# Side-chain swaps in a minibinder against a DUF4065 domain-containing protein

The surface covered by the binder was largely helical, a stretch of aromatic and aliphatic side chains bordered by charged residues and short loops. It belonged to a DUF4065 domain-containing protein from Coriobacteriaceae, and the binder was a 93-residue minibinder. Every structure described here, and every gain, loss or absence of change, was estimated by computation and not measured.

Target sequence: MENRDELKYSAMDIAKYAVNRQYKSNRPISNLQLQKILYFLQIVFTSKTGHLLFSDQFEAWPYGPVIRDVYVKFADCGGYPIRREFNIAIDDRTKPFLDAGIDTLAKKSPWDLVRVSHAEGSPWDTVYNLDGKHKGIIPNKLIMQCALGANVRR

Starting binder sequence: DDDDDDRSVKSALAALASLVRKAIRAEDDSDSEESRRRIRRLFSPVIARALRRIVRRSEDPELFINLFLAFHAFVRNGDFPPLYRFLRRFLRR

Co-folded model of the target and the binder:
């Protein structure tokens, strides 16, 4: 494990990989789809492996969790699909997870993913609604709790 | 060896589907929102634990991602029938 913040990839690396994969498959994704893909890749990876895919923290925006730097990177596309190529090297152990996850999540309605991310007691809900911190940082602690714990509504 | 893991996952999925159906029947038999809330509180942790165990063991990335998404939708809505329908679809494959 390389120690550059203890993780191999940044959220931007994963975002570029996802954008490239979907563009080469002739199914380019929007910025909104990309943000939801990043969020659910992070949670599912953490749930499966016990550690984060990237250390970048989400912010609780009105349409769900967002990595600000990634959003800004692709903001000039507006709501349109991102048609960009990137060459991001992904290790052989992580690649099958990313490929299957990106393909699966890209087929979901982005609005359904927004609804899931807004679930009561979710990391987004805690910051946005319970704490009232619109565009506030969603601490990775909450992401870890969501991924590793049983999330039963009280 | 890989076949043993796949058979184990399919068996765990069948057990999970049976458990979810029991939760649906319990909710259908209840006559108050308080009773349904109690049923959800009883079944949800067991269902969540079983789901996470399958996610950790599955070698099929498409299965564990869709199953995880179904779990998070269930937690938000407390909604067993869509989870049950999802599990049945995967068991037929």
């Amino acid at each position: 494990m390389e120690n550059r913040d203890e993780l191999k990839y940044s959220a931007m690396d994963i975002a570029k990989y996802a954008v490239n994969r979907q563009y080469k498959s002739n199914r380019p994704i929007s910025n909104l789809q990309l943000q939801k893909i990043l969020y659910f890749l992070q949670i599912v990876f953490t749930s499966k492996t016990g550690h984060l895919l990237f250390s970048d923290q989400f912010e609780a925006w009105p349409y769900g969790p967002v990595i600000r730097d990634v959003y800004v990177k692709f903001a000039d596309c507006g709501g349109y699909p991102i048609r960009r190529e990137f060459n991001i090297a992904i290790d052989d152990r992580t690649k099958p997870f990313l490929d299957a996850g990106i393909d699966t999540l890209a087929k979901k309605s982005p609005w359904d993913l927004v609804r899931v991310s807004h679930a009561e007691g979710s990391p987004w809900d805690t910051v946005y609604n319970l704490d009232g911190k619109h565009k506030g940082i969603i601490p990775n602690k909450l992401i870890m709790q969501c991924a590793l714990g049983a999330n039963v509504r009280r | 060896d890989d076949d043993d893991d796949d058979r184990s996952v399919k068996s765990a999925l069948a057990a999970l589907a049976s458990l979810v159906r029991k939760a649906i029947r319990a909710e259908d038999d209840s006559d108050s929102e308080e009773s349904r809330r109690r049923i959800r509180r009883l079944f949800s942790p067991v269902i969540a634990r079983a789901l996470r165990r399958i996610v950790r063991r599955s070698e099929d990335p498409e299965l564990f991602i869709n199953l995880f998404l179904a779990f998070h939708a269930f937690v938000r809505n407390g909604d067993f029938p869509p989870l049950y329908r999802f599990l049945r679809r995967f068991l037929r494959r």

The target's hydrophobic residues in this region included Phe40, Ile43, Val44, Phe97, Leu105, Leu113 and Val116, and its charged residues included Lys48, Lys108, Arg115 and Glu120. The starting design could not be placed on the target with confidence. Each variant was made from the best design so far and compared with it.

## N66L

The N66L swap was predicted to weaken binding. It replaced a polar amide in the binder's third helix with a hydrophobic side chain. Neither design had a reliable placement, so no contacts could explain the result, and the starting design was retained.

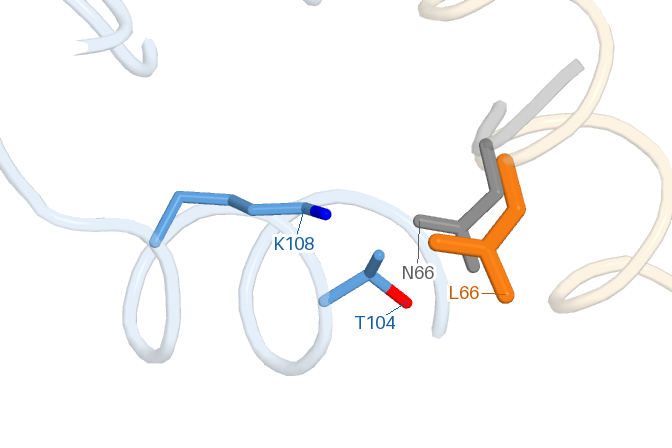
The N66L swap near target Thr104 and Lys108, with the old side chain in gray, the new one in orange and target residues in blue. Each close-up shows one of several predicted models, with close polar atoms joined by dashes; the text follows the consensus of the predictions, so the two can differ.

## S58F, F64R and I65V

Together, S58F, F64R and I65V were also predicted to weaken binding. They put an aromatic ring in the loop before the binder's third helix and, within that helix, exchanged a ring for a positive charge and shortened an aliphatic side chain. The placement remained uncertain, leaving the loss unexplained, and none was kept.

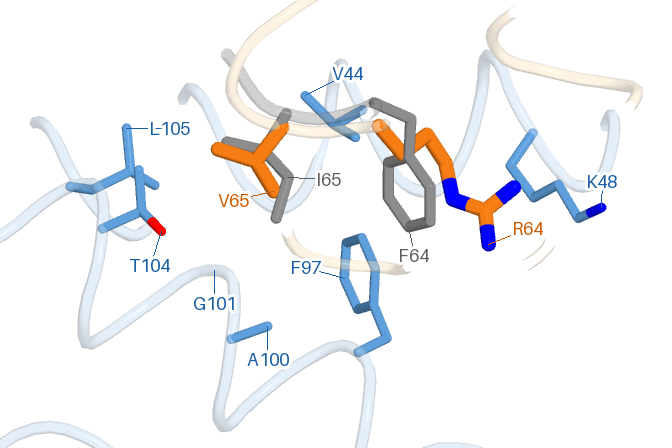
The I65V and F64R swaps with target Val44, Lys48, Phe97, Thr104 and Leu105.

## H72F

On its own, H72F was predicted to strengthen binding. The binder now adopted a credible position, with its new Phe72, in the third helix, nestled against target Phe40, Ile43, Val116, Ser122 and Cys146. This mostly nonpolar pocket probably suited a phenyl ring better than histidine, whose ring nitrogens need hydrogen-bond partners when buried. The variant became the best design so far.

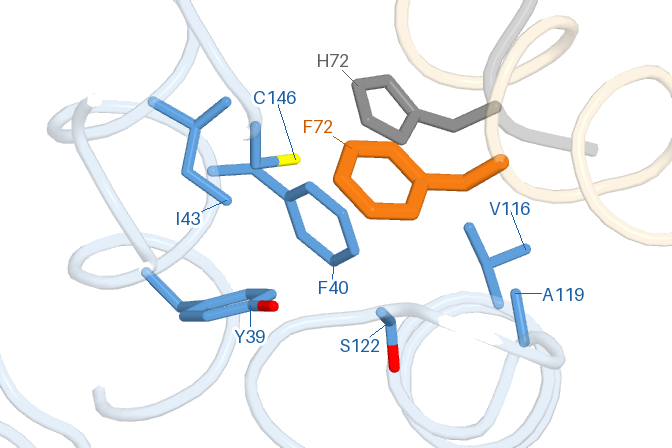
The H72F swap among target Phe40, Ile43, Val116, Ser122 and Cys146.

## S58R, F68V and L69I

The combination of S58R, F68V and L69I was predicted to weaken binding sharply. Beforehand, binder Ser58 had formed a backbone hydrogen bond with target Lys48. In the third helix, Phe68 had covered target Ile43, Val44 and Ser47, while Leu69 had met target Phe40, Leu105, Lys108 and Leu113.

The variant lost its defined position and was discarded. Valine could have left part of the surface under the ring uncovered, and arginine may have been unwelcome near a lysine, but the three effects could not be separated.

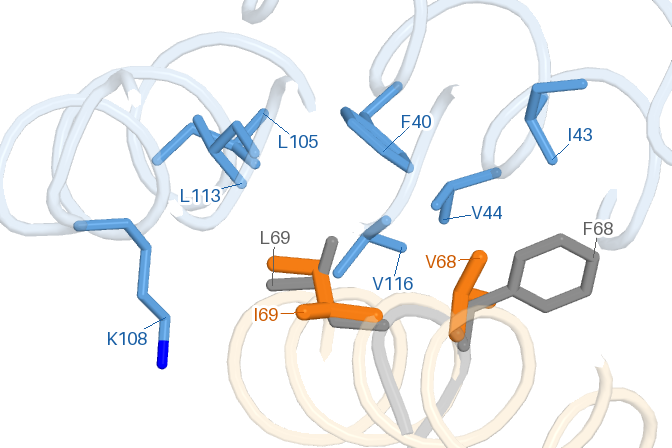
The L69I and F68V swaps with target Phe40, Ile43, Val44, Leu105 and Leu113.

## E27L, A73R and V75L

A variant carrying E27L, A73R and V75L was predicted to strengthen binding. Binder Ala73 had only grazed target Val116, whereas Arg73 lay against it and formed a salt bridge with target Asp112. Binder positions 27, in the first helix, and 75, in the third, made no consistent target contact before or after. The arginine offered the most visible explanation, although it was not tested alone. All three swaps were carried forward.

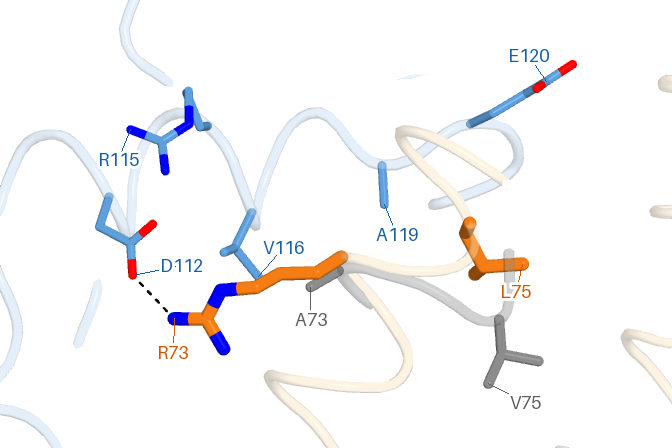
The A73R and V75L swaps near target Asp112, Arg115, Val116 and Ala119.

## R37V, V55T and R76T

With R37V, V55T and R76T, binding was predicted to weaken greatly. In the binder's second helix, Arg37 had made no lasting target contact, but Val55 had rested against target Lys48 and hydrogen-bonded to it through the backbone. Binder Arg76 had lightly brushed target Ala119 and Glu120.

The variant could no longer be placed reliably and was dropped. Removing two positive charges, or adding a hydroxyl where valine had made nonpolar contact, might have contributed.

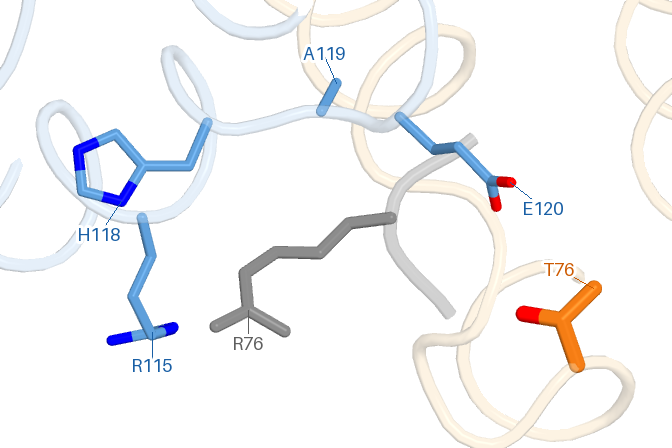
The R76T swap near target Arg115, Ala119 and Glu120, with the variant laid onto the earlier design's pose.

## F68R, L75I and R76I

Combining F68R, L75I and R76I was predicted to weaken binding substantially. Binder Arg68 still touched target Val44 and gained a hydrogen bond to the backbone of target Cys146, but it lost the contacts Phe68 had made with Ile43 and Ser47. Binder Ile75 reached target Ala119, and Ile76 met Arg115, Val116 and Ala119.

These new contacts evidently did not make up the loss, and the variant was set aside. Placing a charge on a hydrophobic patch was a plausible cause, and the result echoed the earlier variant lacking Phe68, though neither isolated that position.

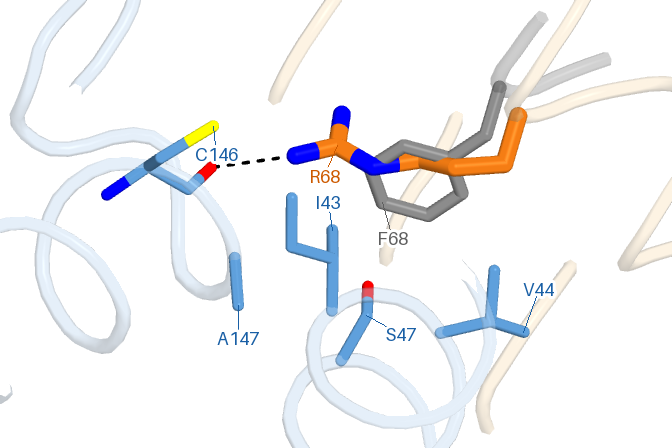
The F68R swap with target Ile43, Val44, Ser47 and Cys146.

## R40F, R52S and R76K

The swaps R40F, R52S and R76K were jointly predicted to weaken binding. Binder Arg52, in the second helix, had lain along target Leu148 and Gly149, whereas the much shorter serine only skimmed Ser47, Ala147 and Leu148. Binder Lys76 settled against target Ala119, and binder position 40 stayed clear of the target. Lost reach at position 52 may have been responsible, and the swaps were not retained.

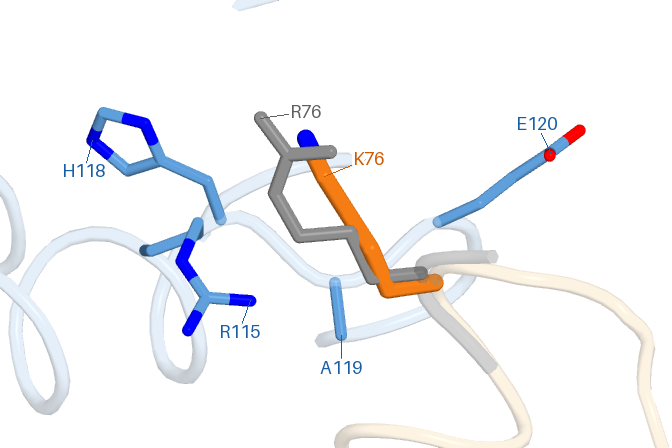
The R76K swap beside target Arg115, His118, Ala119 and Glu120.

## S58F and R76E

The pair S58F and R76E was predicted to leave binding essentially unchanged. Binder Phe58 kept the hydrogen bond to target Lys48, as was reasonable for an interaction made through the backbone. Binder Glu76 contacted target Arg115 and Ala119 and formed a salt bridge with the arginine.

Elsewhere, binder Arg37 and Arg41 engaged target Glu120, and Arg52 reached target Ser47. However, binder Arg56 lost a backbone hydrogen bond to target Lys48, and Phe64 left target Phe97. Gains and losses may have cancelled, and the best design so far stood.

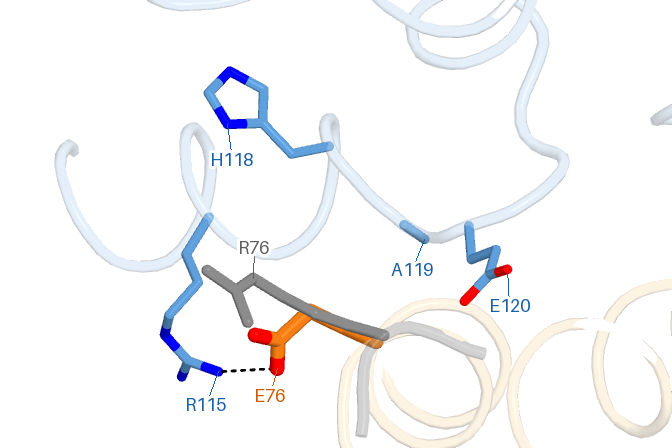
The R76E swap beside target Arg115, His118, Ala119 and Glu120.

## I65T and L69I

Little difference in binding was predicted for I65T with L69I. Binder Ile65 had touched target Val44, Gly101, Thr104 and Leu105, of which the smaller threonine kept Thr104 and Leu105. Binder Ile69 kept most of the leucine's partners but traded target Leu113 for Val116.

Binder Glu59 also gained a salt bridge with target Lys48, and Pro61 met target Phe97, perhaps offsetting the reduced coverage. The swaps were not adopted, but their tolerance suggested that L69I alone had not caused the large loss seen with S58R and F68V.

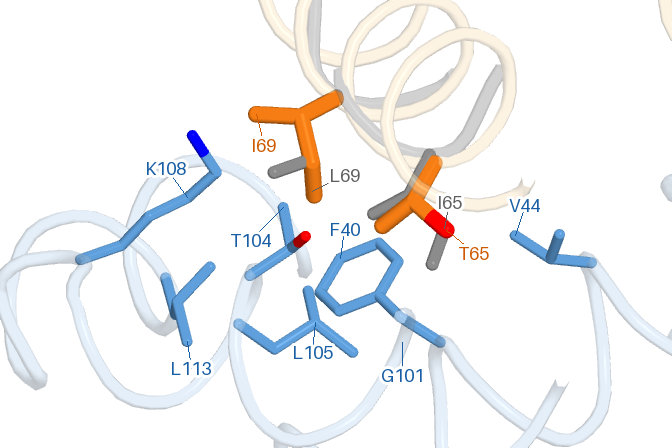
The L69I and I65T swaps with target Phe40, Val44, Thr104, Leu105 and Leu113.

## F64S and N77E

Introducing F64S and N77E was predicted to strengthen binding greatly. Binder Phe64 had contacted target Val44, Lys48 and Phe97, while Ser64 made only slight contact with Val44. Position 77, also in the third helix, had no persistent target partner in either design.

Other binder residues shifted: Arg52 gained a hydrogen bond to the backbone of target Cys146, Pro61 met target Phe97 and Glu62 met target Thr104, although Val55 lost its backbone hydrogen bond to target Lys48. Removing the bulky ring may have let the helix seat better, but an indirect effect of Glu77 could not be excluded. Both swaps were kept.

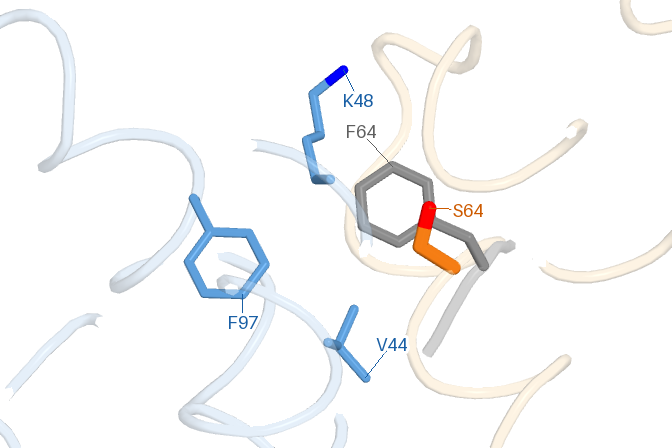
The F64S swap with target Val44, Lys48 and Phe97.

## V55L

The single swap V55L was predicted to weaken binding markedly. Binder Val55 had fitted against target Ser47 and Lys48, whereas Leu55 made only a backbone hydrogen bond to Lys48. The bond from binder Arg52 to target Cys146 disappeared, as did the contacts of binder Phe68 with target Ser47 and binder Leu75 with target Ala119. These scattered losses suggested that the longer side chain had displaced the binder. Valine was retained.

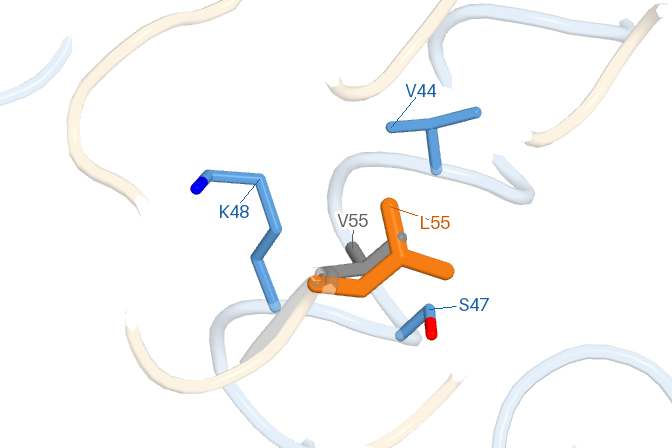
The V55L swap with target Val44, Ser47 and Lys48.

## A48G, P61I and N66E

Applied together, A48G, P61I and N66E were predicted to strengthen binding. Binder Asn66 had hydrogen-bonded to target Lys108, and Glu66 formed a salt bridge with it while also lying against target Thr104. Binder Ile61, early in the third helix, covered target Phe97 and Ala100 as the proline had. Binder position 48, in the second helix, remained without a regular target contact.

Target Lys48 gained hydrogen bonds with binder Ser64 and the backbone of Val55, although that valine lost its close fit against target Ser47 and Lys48. Better charge pairing was a likely contributor, but no swap was isolated. All three were carried forward.

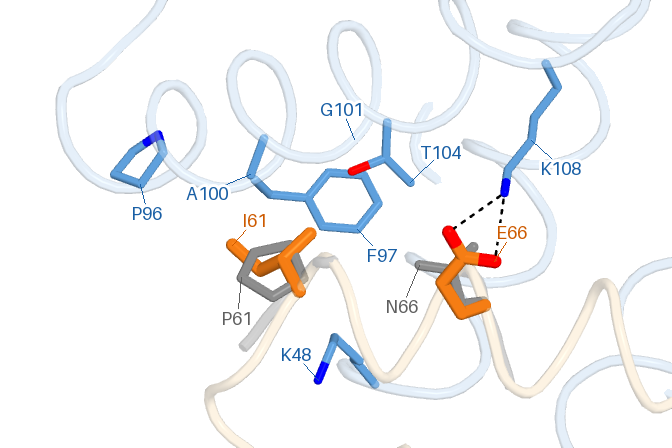
The P61I and N66E swaps with target Phe97, Ala100, Thr104 and Lys108.

## E66Q and L75Y

E66Q paired with L75Y was predicted to weaken binding. Neutral binder Gln66 lost the salt bridge and made only marginal contact with target Thr104 and Lys108. Binder Tyr75 gave up the leucine's faint contact with target Ala119 and Glu120.

Binder Arg52 gained a hydrogen bond to the backbone of target Ala147, but Arg76 lost its contact and backbone hydrogen bond with target Arg115, and binder Arg73 came close to that like charge. The result was consistent with a preference for an acid at position 66, though the tyrosine may have shared the cost. Neither swap was kept.

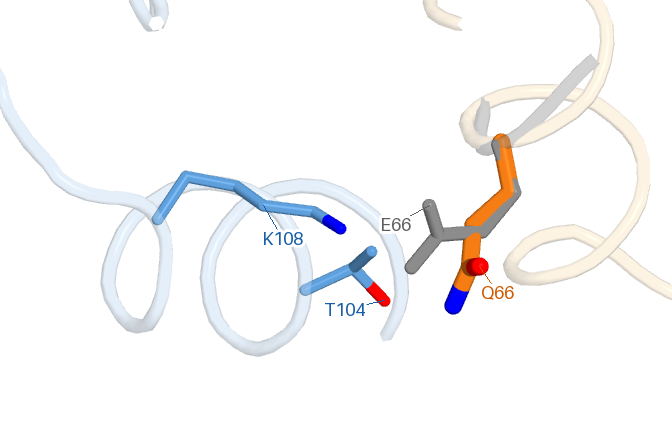
The E66Q swap with target Thr104 and Lys108.

## F72Y

Adding a hydroxyl through F72Y was predicted to weaken binding. Binder Tyr72 still touched target Phe40, Val116, Ala119 and Cys146, but lost the phenylalanine's contacts with Ile43 and Ser122 and gained no hydrogen bond. As with histidine, a polar group probably fitted this pocket poorly, and Phe72 stayed.

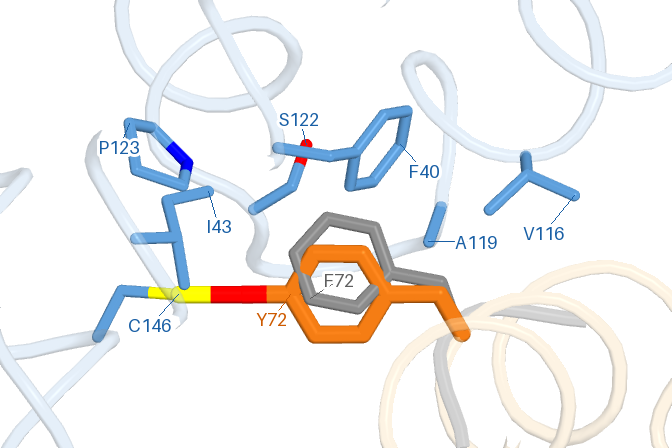
The F72Y swap among target Phe40, Ile43, Val116, Ala119, Ser122 and Cys146.

## The final design and what the target favors

The best design overall carried E27L, A48G, P61I, F64S, N66E, H72F, A73R, V75L and N77E. It had a confidently modelled interface and was predicted to bind far more strongly than the starting design.

Final binder sequence: DDDDDDRSVKSALAALASLVRKAIRALDDSDSEESRRRIRRLFSPVIGRALRRIVRRSEDIELSIELFLAFFRFLREGDFPPLYRFLRRFLRR

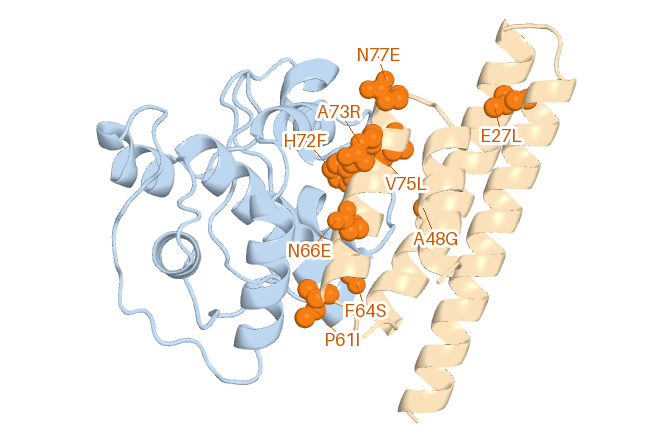
The final complex, with the target in pale blue, the binder in pale orange and side chains that differ from the start as orange spheres.

The predictions favored a hydrophobic face on the binder's third helix. Its best-supported requirement was phenylalanine at position 72, in the pocket around target Phe40, Ile43 and Val116. Binder Phe68 covered target Ile43 and Val44, while Ile61, Ile65 and Leu69 extended the face from target Phe97 to Leu113. Positions 65 and 69 tolerated a pair of modest changes.

Around this face, the predictions favored a small polar residue at binder position 64, near target Lys48, and an acid at 66, opposite target Lys108, although both arrived alongside other swaps. Binder Arg52 reached the backbone of target Cys146, and the backbone at binder positions 55 and 58 held target Lys48. Binder Arg73 and Arg76 lay against target Val116 and Arg115, respectively, but the earlier salt bridge to target Asp112 was absent from the final model.

The clearest things to avoid, according to the predictions, were a polar ring at binder position 72, leucine in place of valine at 55 and leucine at 66. Evidence from combined swaps also argued against shrinking or charging Phe68, shortening Arg52 and neutralizing Glu66.